# A minibinder on the strand edge of bacterial acylphosphatase

The binder covers one flank of a bacterial acylphosphatase, where an exposed β-strand runs alongside an α-helix. In the starting design, a 73-residue minibinder, the first strand pairs with that edge while the second helix lies against the target's helix and nearby sheet.

Target sequence: MYHYNLIITGRVQGVGFRYSTVEKARQLGVVGYVSNMPDGAVYIEAEGDEQDLGDFIAWCRQGPSMALVEDVKIETEPAKGYHNFEVKH

Starting design: QLTVTLSSNERVYKRIMSLAYEFFAELNGDGDDGDDGDDGDDDAFLVRFLRELEDHPPRYQEFLRRVEAIRAQ

Predicted structure:
Amino acid sequence: MYHYNLIITGRVQGVGFRYSTVEKARQLGVVGYVSNMPDGAVYIEAEGDEQDLGDFIAWCRQGPSMALVEDVKIETEPAKGYHNFEVKH
Amino acid sequence: QLTVTLSSNERVYKRIMSLAYEFFAELNGDGDDGDDGDDGDDDAFLVRFLRELEDHPPRYQEFLRRVEAIRAQ
Repeated sequence: MYHYNLIITGRVQGVGFRYSTVEKARQLGVVGYVSNMPDGAVYIEAEGDEQDLGDFIAWCRQGPSMALVEDVKIETEPAKGYHNFEVKH
Repeated sequence: QLTVTLSSNERVYKRIMSLAYEFFAELNGDGDDGDDGDDGDDDAFLVRFLRELEDHPPRYQEFLRRVEAIRAQ
């Protein structure tokens, strides 16, 4: 079980990123949450096994078709034990 | 806690991954204990690598420095 905080920068708000993230995370079995940051980035906490998180991070580097992702900042943290994946406001 | 920034640019990302594989080999000696077939997912490897690197602070600092140099090219 791994946990990563992700900070997604670029043209990533107002393009359906959060909704698409929820769908992708649930498809992969990744738990945690996604939120918009005041500075225009998207913040994610994601938990899962190595393969699922790898696939999830790879998706985040692309994002939905309307997004223009520039960077993904990854921070390691101990797992917090989420049970689902949701948008956090 | 380890922090690293990846690029969406595939060329830059691949250079970062090449560096990560190099550092992994150094952490595990010559690295011949593992499978040298690397048709696995680079992103899955990165997940494992960052957790391992977190336990080696001097190596982590050097890795970050090298990553930032790649991204600044």

Nothing here is measured, as every structure and outcome comes from computational prediction. Each candidate is made from the working design, meaning the best so far, and is compared with it. Mutations always refer to the binder.

## 1. E54→M

Flag on E54→M: a large predicted loss of affinity. Binder E54, in the second helix, hydrogen-bonds to target T76, and with methionine the binder finds no reliable placement. A thioether is a poor substitute for a carboxylate as an acceptor, which may explain the loss. E54 stays.

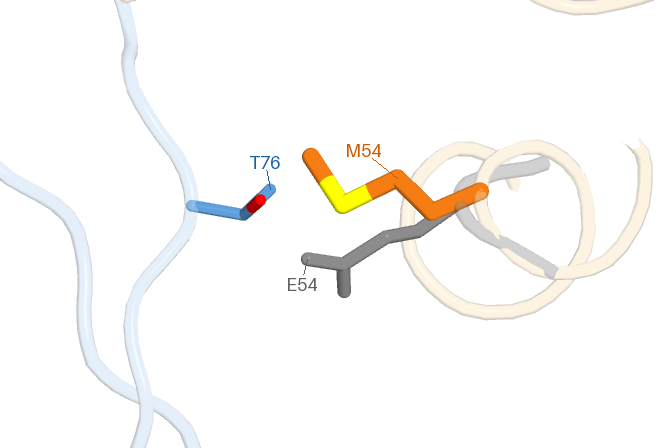
E54→M is overlaid on the earlier pose near target T76, with the old side chain gray, the new one orange and target residues blue. These views use one predicted model apiece and draw its polar contacts as dashes; the text counts only contacts that most of the models share.

## 2. D43→V

Modeling suggests that, upon D43→V, the binder loses much of its affinity. Binder D43, in the second helix, rests against G54 and A58 of the target helix. Valine might seem suited to these small residues, yet the docking becomes uncertain. The site may need aspartate's charge or shape, and the mutation is dropped.

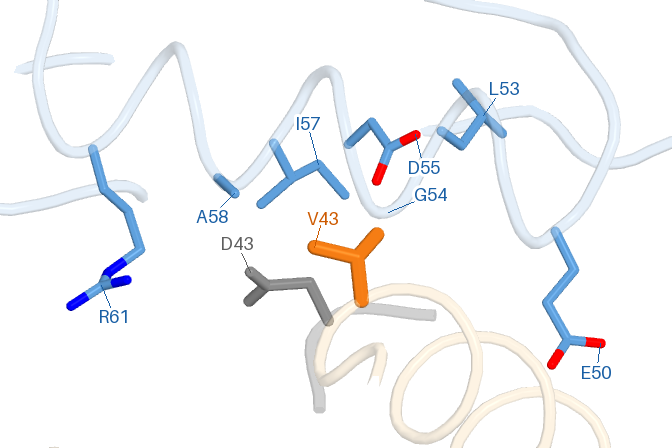
D43→V is overlaid on the earlier pose beside target G54, A58 and R61.

## 3. L2→K

In the L2→K variant, the association is predicted to be far weaker than in the working design. Binder L2, in the first strand, lies against target T76 and hydrogen-bonds to it through the backbone. Lysine has the same backbone groups but yields no dependable complex, so its charge or flexibility may unsettle the pairing. It is not kept.

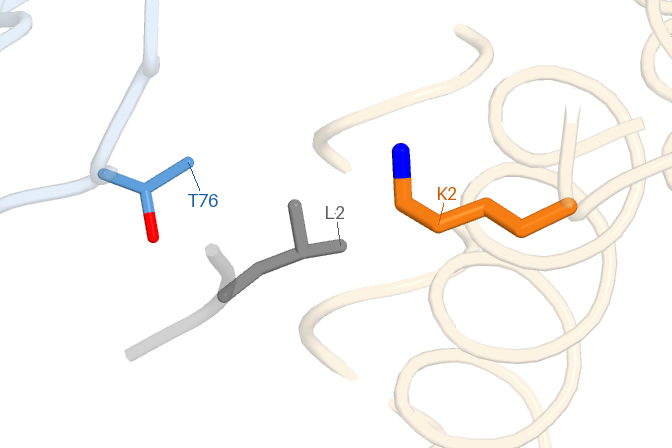
L2→K is overlaid on the earlier pose next to target T76.

## 4. A44→S

The thing to know about A44→S is that it greatly weakens the modeled interaction. Binder A44, in the second helix, meets target Q51, and serine leaves the binding geometry unresolved. Serine is more polar and less favorable in a helix, though the contacts hardly explain so large an effect. Alanine remains.

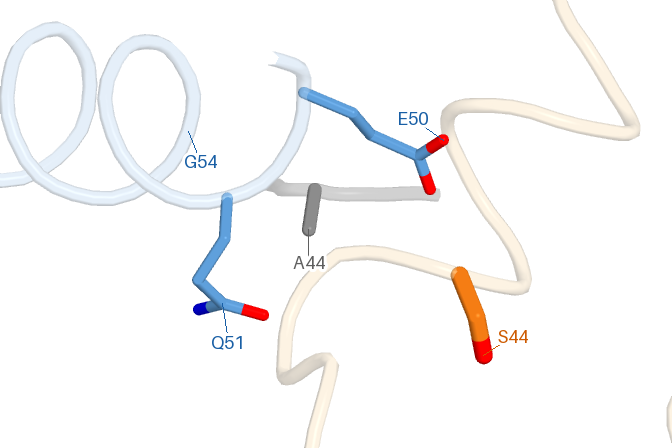
A44→S is overlaid on the earlier pose near target E50, Q51 and G54.

## 5. T5→I and Y13→F

The T5→I, Y13→F variant, set against the working design, is predicted to be a much weaker binder. Binder T5 lies across target D71 and K73 on the edge strand, while binder Y13, in the first helix, leans on target R61. Each mutation removes a hydroxyl beside charged residues, and no convincing complex forms. Neither can be blamed separately, and both are discarded.

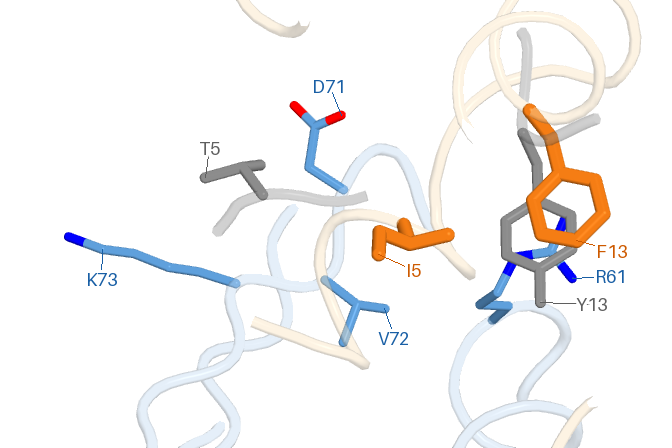
T5→I and Y13→F are overlaid on the earlier pose with target R61, D71 and K73.

## 6. T3→W and S7→K

Flag on T3→W with S7→K: a steep drop in computed affinity. In the binder's strand, T3 touches target K73 and E75, and the backbone of S7 hydrogen-bonds to target R61. The candidate has no well-defined position on the target. Tryptophan's bulk or a lysine charge near R61 could be responsible, and the pair is set aside.

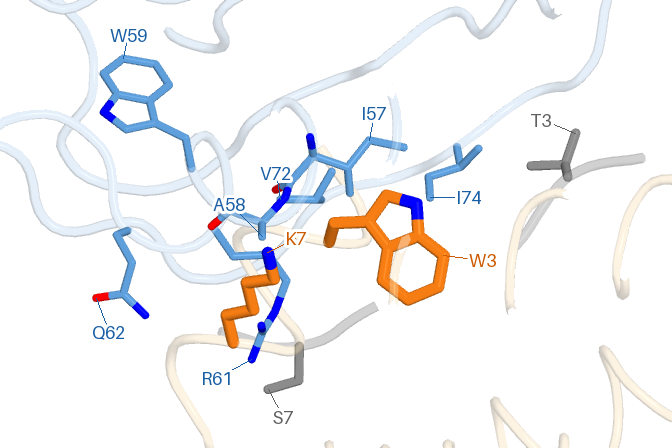
T3→W and S7→K are overlaid on the earlier pose among target residues including R61, V72 and I74.

## 7. N9→M

Modeling suggests that, upon N9→M, affinity falls sharply. Binder N9, in the loop after the strand, only grazes target R61, so its contacts do not explain why the methionine variant fails to dock reliably. Asparagine often supports tight turns and may do so here. N9 is retained.

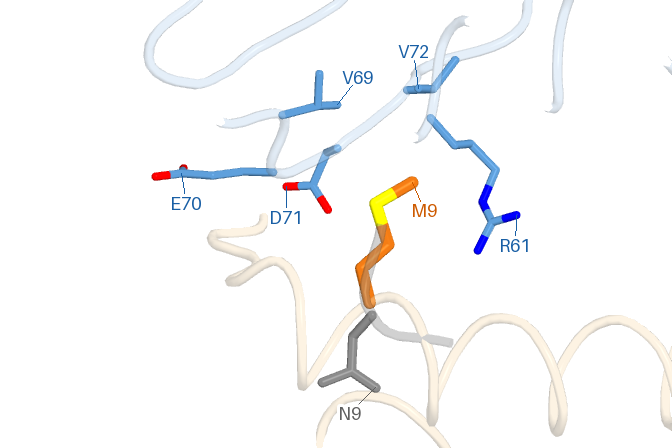
N9→M is overlaid on the earlier pose near target R61 and V69 through V72.

## 8. R71→N

In the R71→N variant, binding is predicted to be about as strong as in the working design. Binder R71, in the third helix, forms a salt bridge with target D71. Asparagine makes no lasting contact, and binder L50 also loses touch with target I74. The bridge appears dispensable, perhaps because water competes for such ion pairs. With nothing gained, R71 stays.

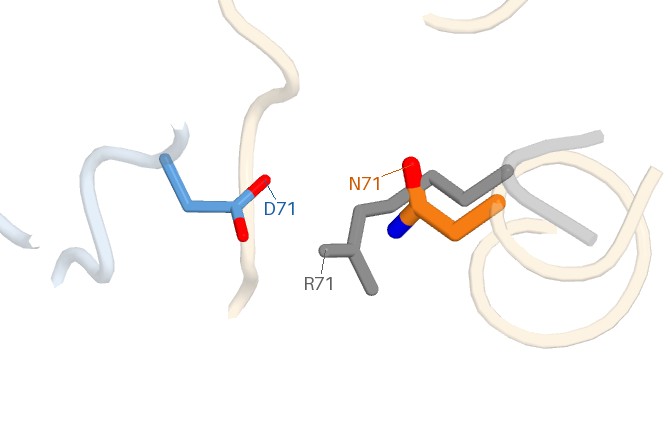
R71→N is shown with target D71.

## 9. A44→F

The thing to know about A44→F is that it severely weakens the predicted interaction. A large ring replaces the methyl group facing target Q51, and the binder's placement becomes doubtful. Together with the serine result, this suggests a site that favors both small size and nonpolar character. The mutation is rejected.

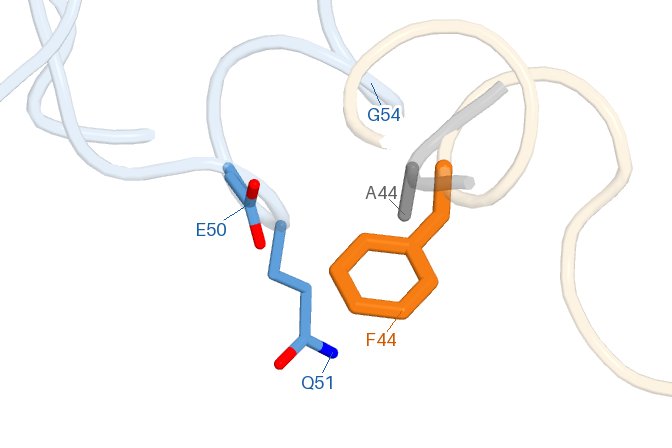
A44→F is shown beside target E50, Q51 and G54.

## 10. T5→V and F45→M

The T5→V, F45→M variant is computed to bind far more weakly than the working design. Valine keeps threonine's shape but offers no hydroxyl near target D71 and K73. Binder F45, in the second helix, merely brushes target E50. No trustworthy complex emerges, the effects cannot be separated, and neither mutation is kept.

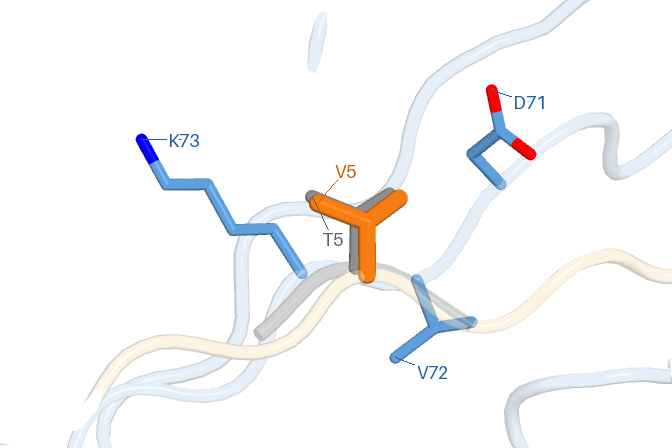
T5→V is shown opposite target D71, V72 and K73.

## 11. D43→E

Flag on D43→E: a major loss of predicted affinity. Glutamate preserves the charge and adds a methylene, yet the binder no longer settles on the target. Charge alone is evidently insufficient, and the close approach to target G54 and A58 may require aspartate's short reach. D43 stays.

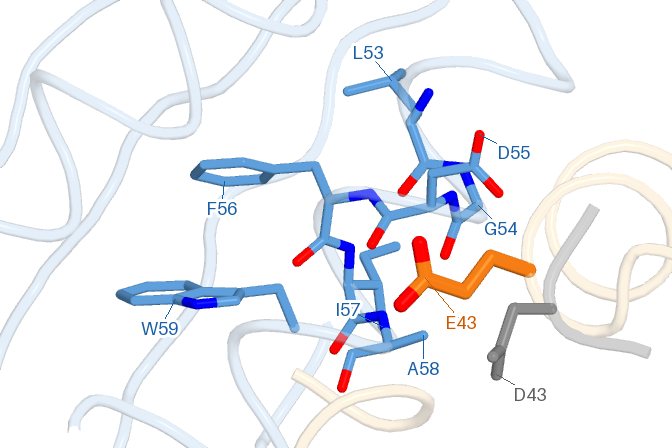
D43→E is overlaid on the earlier pose along target L53 through W59.

## 12. T3→R and E54→M

Modeling suggests that, upon T3→R and E54→M, the binder loses a great deal of affinity. Arginine could pair with target E75 but might be repelled by target K73, while methionine gives up the hydrogen bond to target T76. The docking is again indeterminate. Since E54→M is damaging alone, this says little about arginine, and both are dropped.

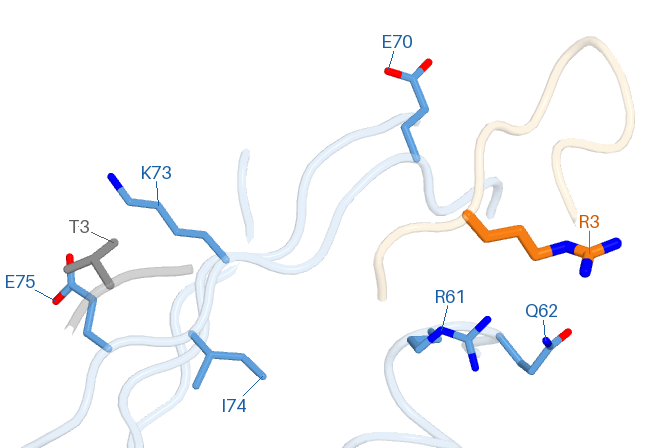
T3→R is overlaid on the earlier pose near target K73, I74 and E75.

## 13. V47→Y

In the V47→Y variant, the modeled association is far weaker than in the working design. Binder V47, in the second helix, nestles among target Y2, Y4, E50 and L53, and its backbone hydrogen-bonds to Y4. Tyrosine gives no stable arrangement, probably because its rigid ring is too large for this hollow. It is not adopted.

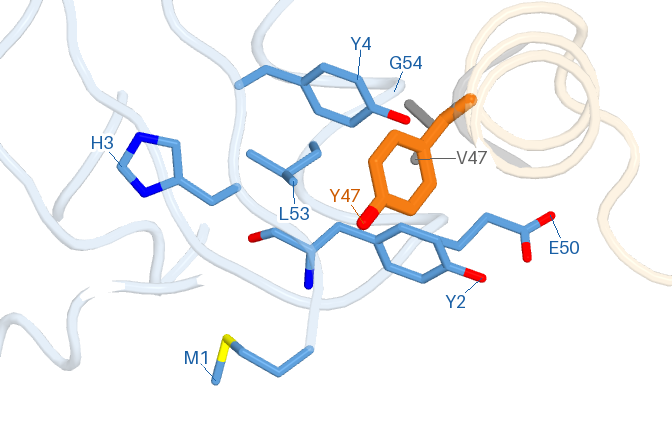
V47→Y is overlaid on the earlier pose among target Y2, Y4, E50 and L53.

## 14. F45→H

The thing to know about F45→H is that it drastically weakens predicted binding. The faint contact of binder F45 with target E50 does not account for the uncertain docking that follows. Phenylalanine may instead support the binder's own fold, a role that polar histidine would fill poorly. F45 remains.

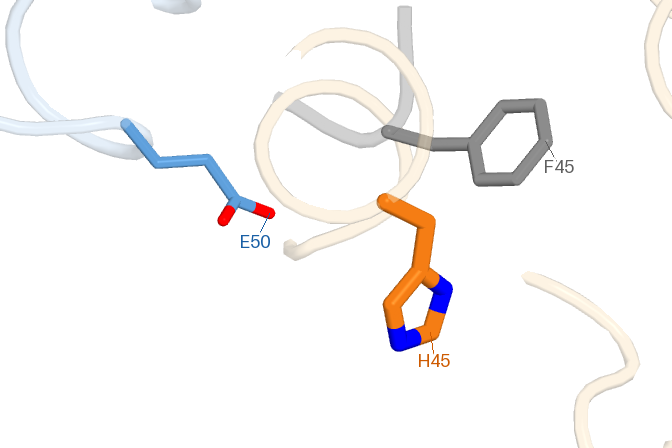
F45→H is overlaid on the earlier pose near target E50.

## 15. L2→V and L46→F

The L2→V, L46→F variant, set against the working design, is predicted to be a much stronger binder. Binder V2 keeps the backbone hydrogen bonds to target T76, though it loses leucine's close packing there. In the second helix, F46 presses against target I74, which L46 scarcely reached. Binder R51 gains a hydrogen bond to the backbone of target H3, and binder E54 now sits snugly against T76.

Valine favors strands, and phenylalanine extends the nonpolar contact, so either or both could contribute. This candidate becomes the working design.

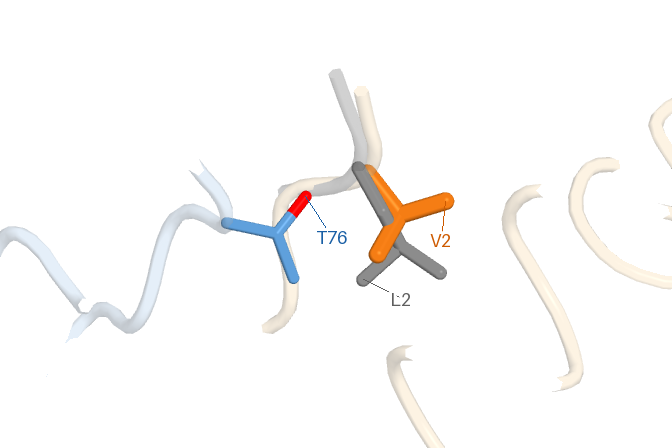
L2→V is shown beside target T76.

## 16. Y13→V and R71→N

Flag on Y13→V with R71→N: a large decline in predicted affinity. Binder V13 hardly reaches target R61, and binder N71 abandons the salt bridge to target D71. Binder T5 also loses contact with target K73, and binder S8 loses its hydrogen bond and packing with target V69.

R71→N alone made little difference, albeit in the earlier background, so suspicion falls on losing the aromatic ring beside R61. Neither mutation is carried forward.

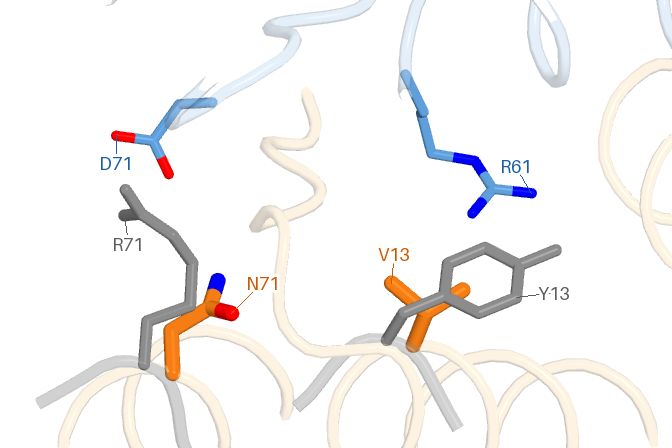
Y13→V and R71→N are shown with target R61 and D71.

## 17. D43→I

Modeling suggests that, upon D43→I, affinity drops steeply. In the current working design, binder D43 forms a salt bridge with target R61 besides touching target G54 and A58. Isoleucine cannot make that bridge, and no credible complex results. With valine and glutamate also faring badly, the site seems to need both shortness and negative charge. Aspartate stays.

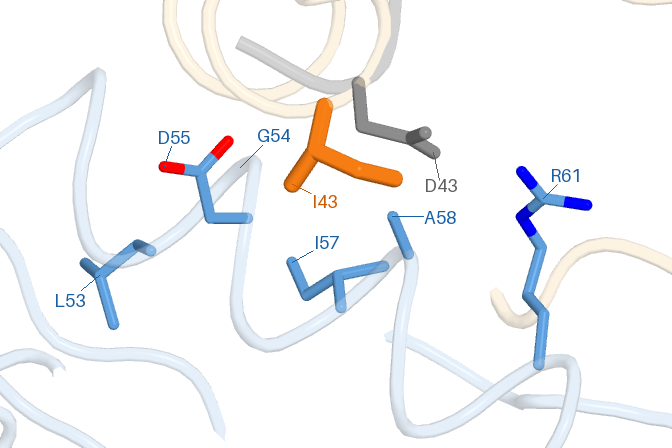
D43→I is overlaid on the earlier pose beside target G54, A58 and R61.

## 18. V47→L

In the V47→L variant, binding is predicted to be stronger than in the working design. Binder L47 keeps the backbone hydrogen bond to target Y4 and the packing with Y4, E50 and L53, trading target Y2 for I57 and I74. The backbone of binder R48 gains a hydrogen bond to target E50, and binder R51 now rests on and hydrogen-bonds to Y4. Binder Q1 lets go of target E75, and binder A44 of target E50.

Leucine probably reaches farther into the nonpolar hollow than valine, without tyrosine's bulk. The mutation is kept.

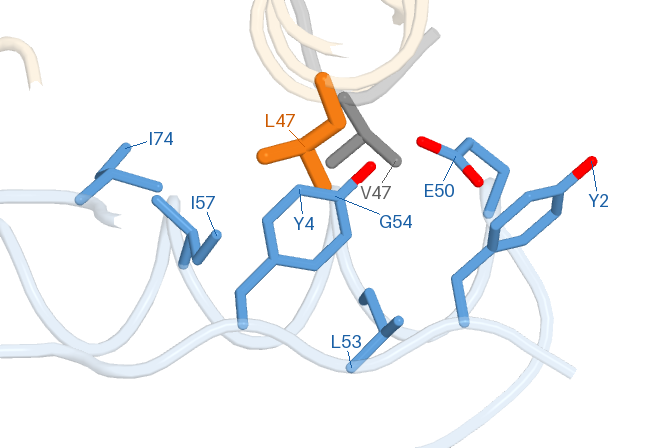
V47→L is shown among target Y2, Y4, E50, L53, G54, I57 and I74.

## The final design

The best design combines L2→V, L46→F and V47→L. It is predicted to bind far better than the start, and its interface is modeled with confidence.

Final sequence: QVTVTLSSNERVYKRIMSLAYEFFAELNGDGDDGDDGDDGDDDAFFLRFLRELEDHPPRYQEFLRRVEAIRAQ

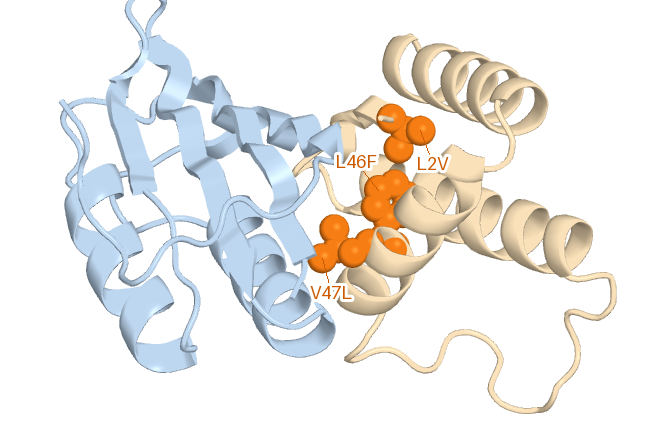
The whole final complex shows the target in pale blue, the binder in pale orange and the mutated side chains as orange spheres.

## What this target wants

The predictions favor a binder strand that pairs with the target's edge, with binder V2, V4, L6 and S8 making backbone hydrogen bonds to target T76, I74, V72 and E70. Beside it, they favor nonpolar side chains over target I74 and the hollow lined by Y4, L53 and I57. Leucine suits binder position 47, while phenylalanine at 46 and valine at 2 are supported as a pair.

Around this core, the favored binder residues are a short aspartate at 43 facing target G54, A58 and R61, alanine at 44, glutamate at 54 for target T76, and probably tyrosine at 13 against R61. Binder R51 links to target Y2, H3 and Y4 but is untested by mutation. The salt bridge from binder R71 appears optional.

The predictions disfavor lysine at binder position 2, tyrosine at 47, methionine at 54, and every replacement tried at 43 and 44. They also warn against treating binder N9 and F45 as free to change simply because they make so little contact with the target.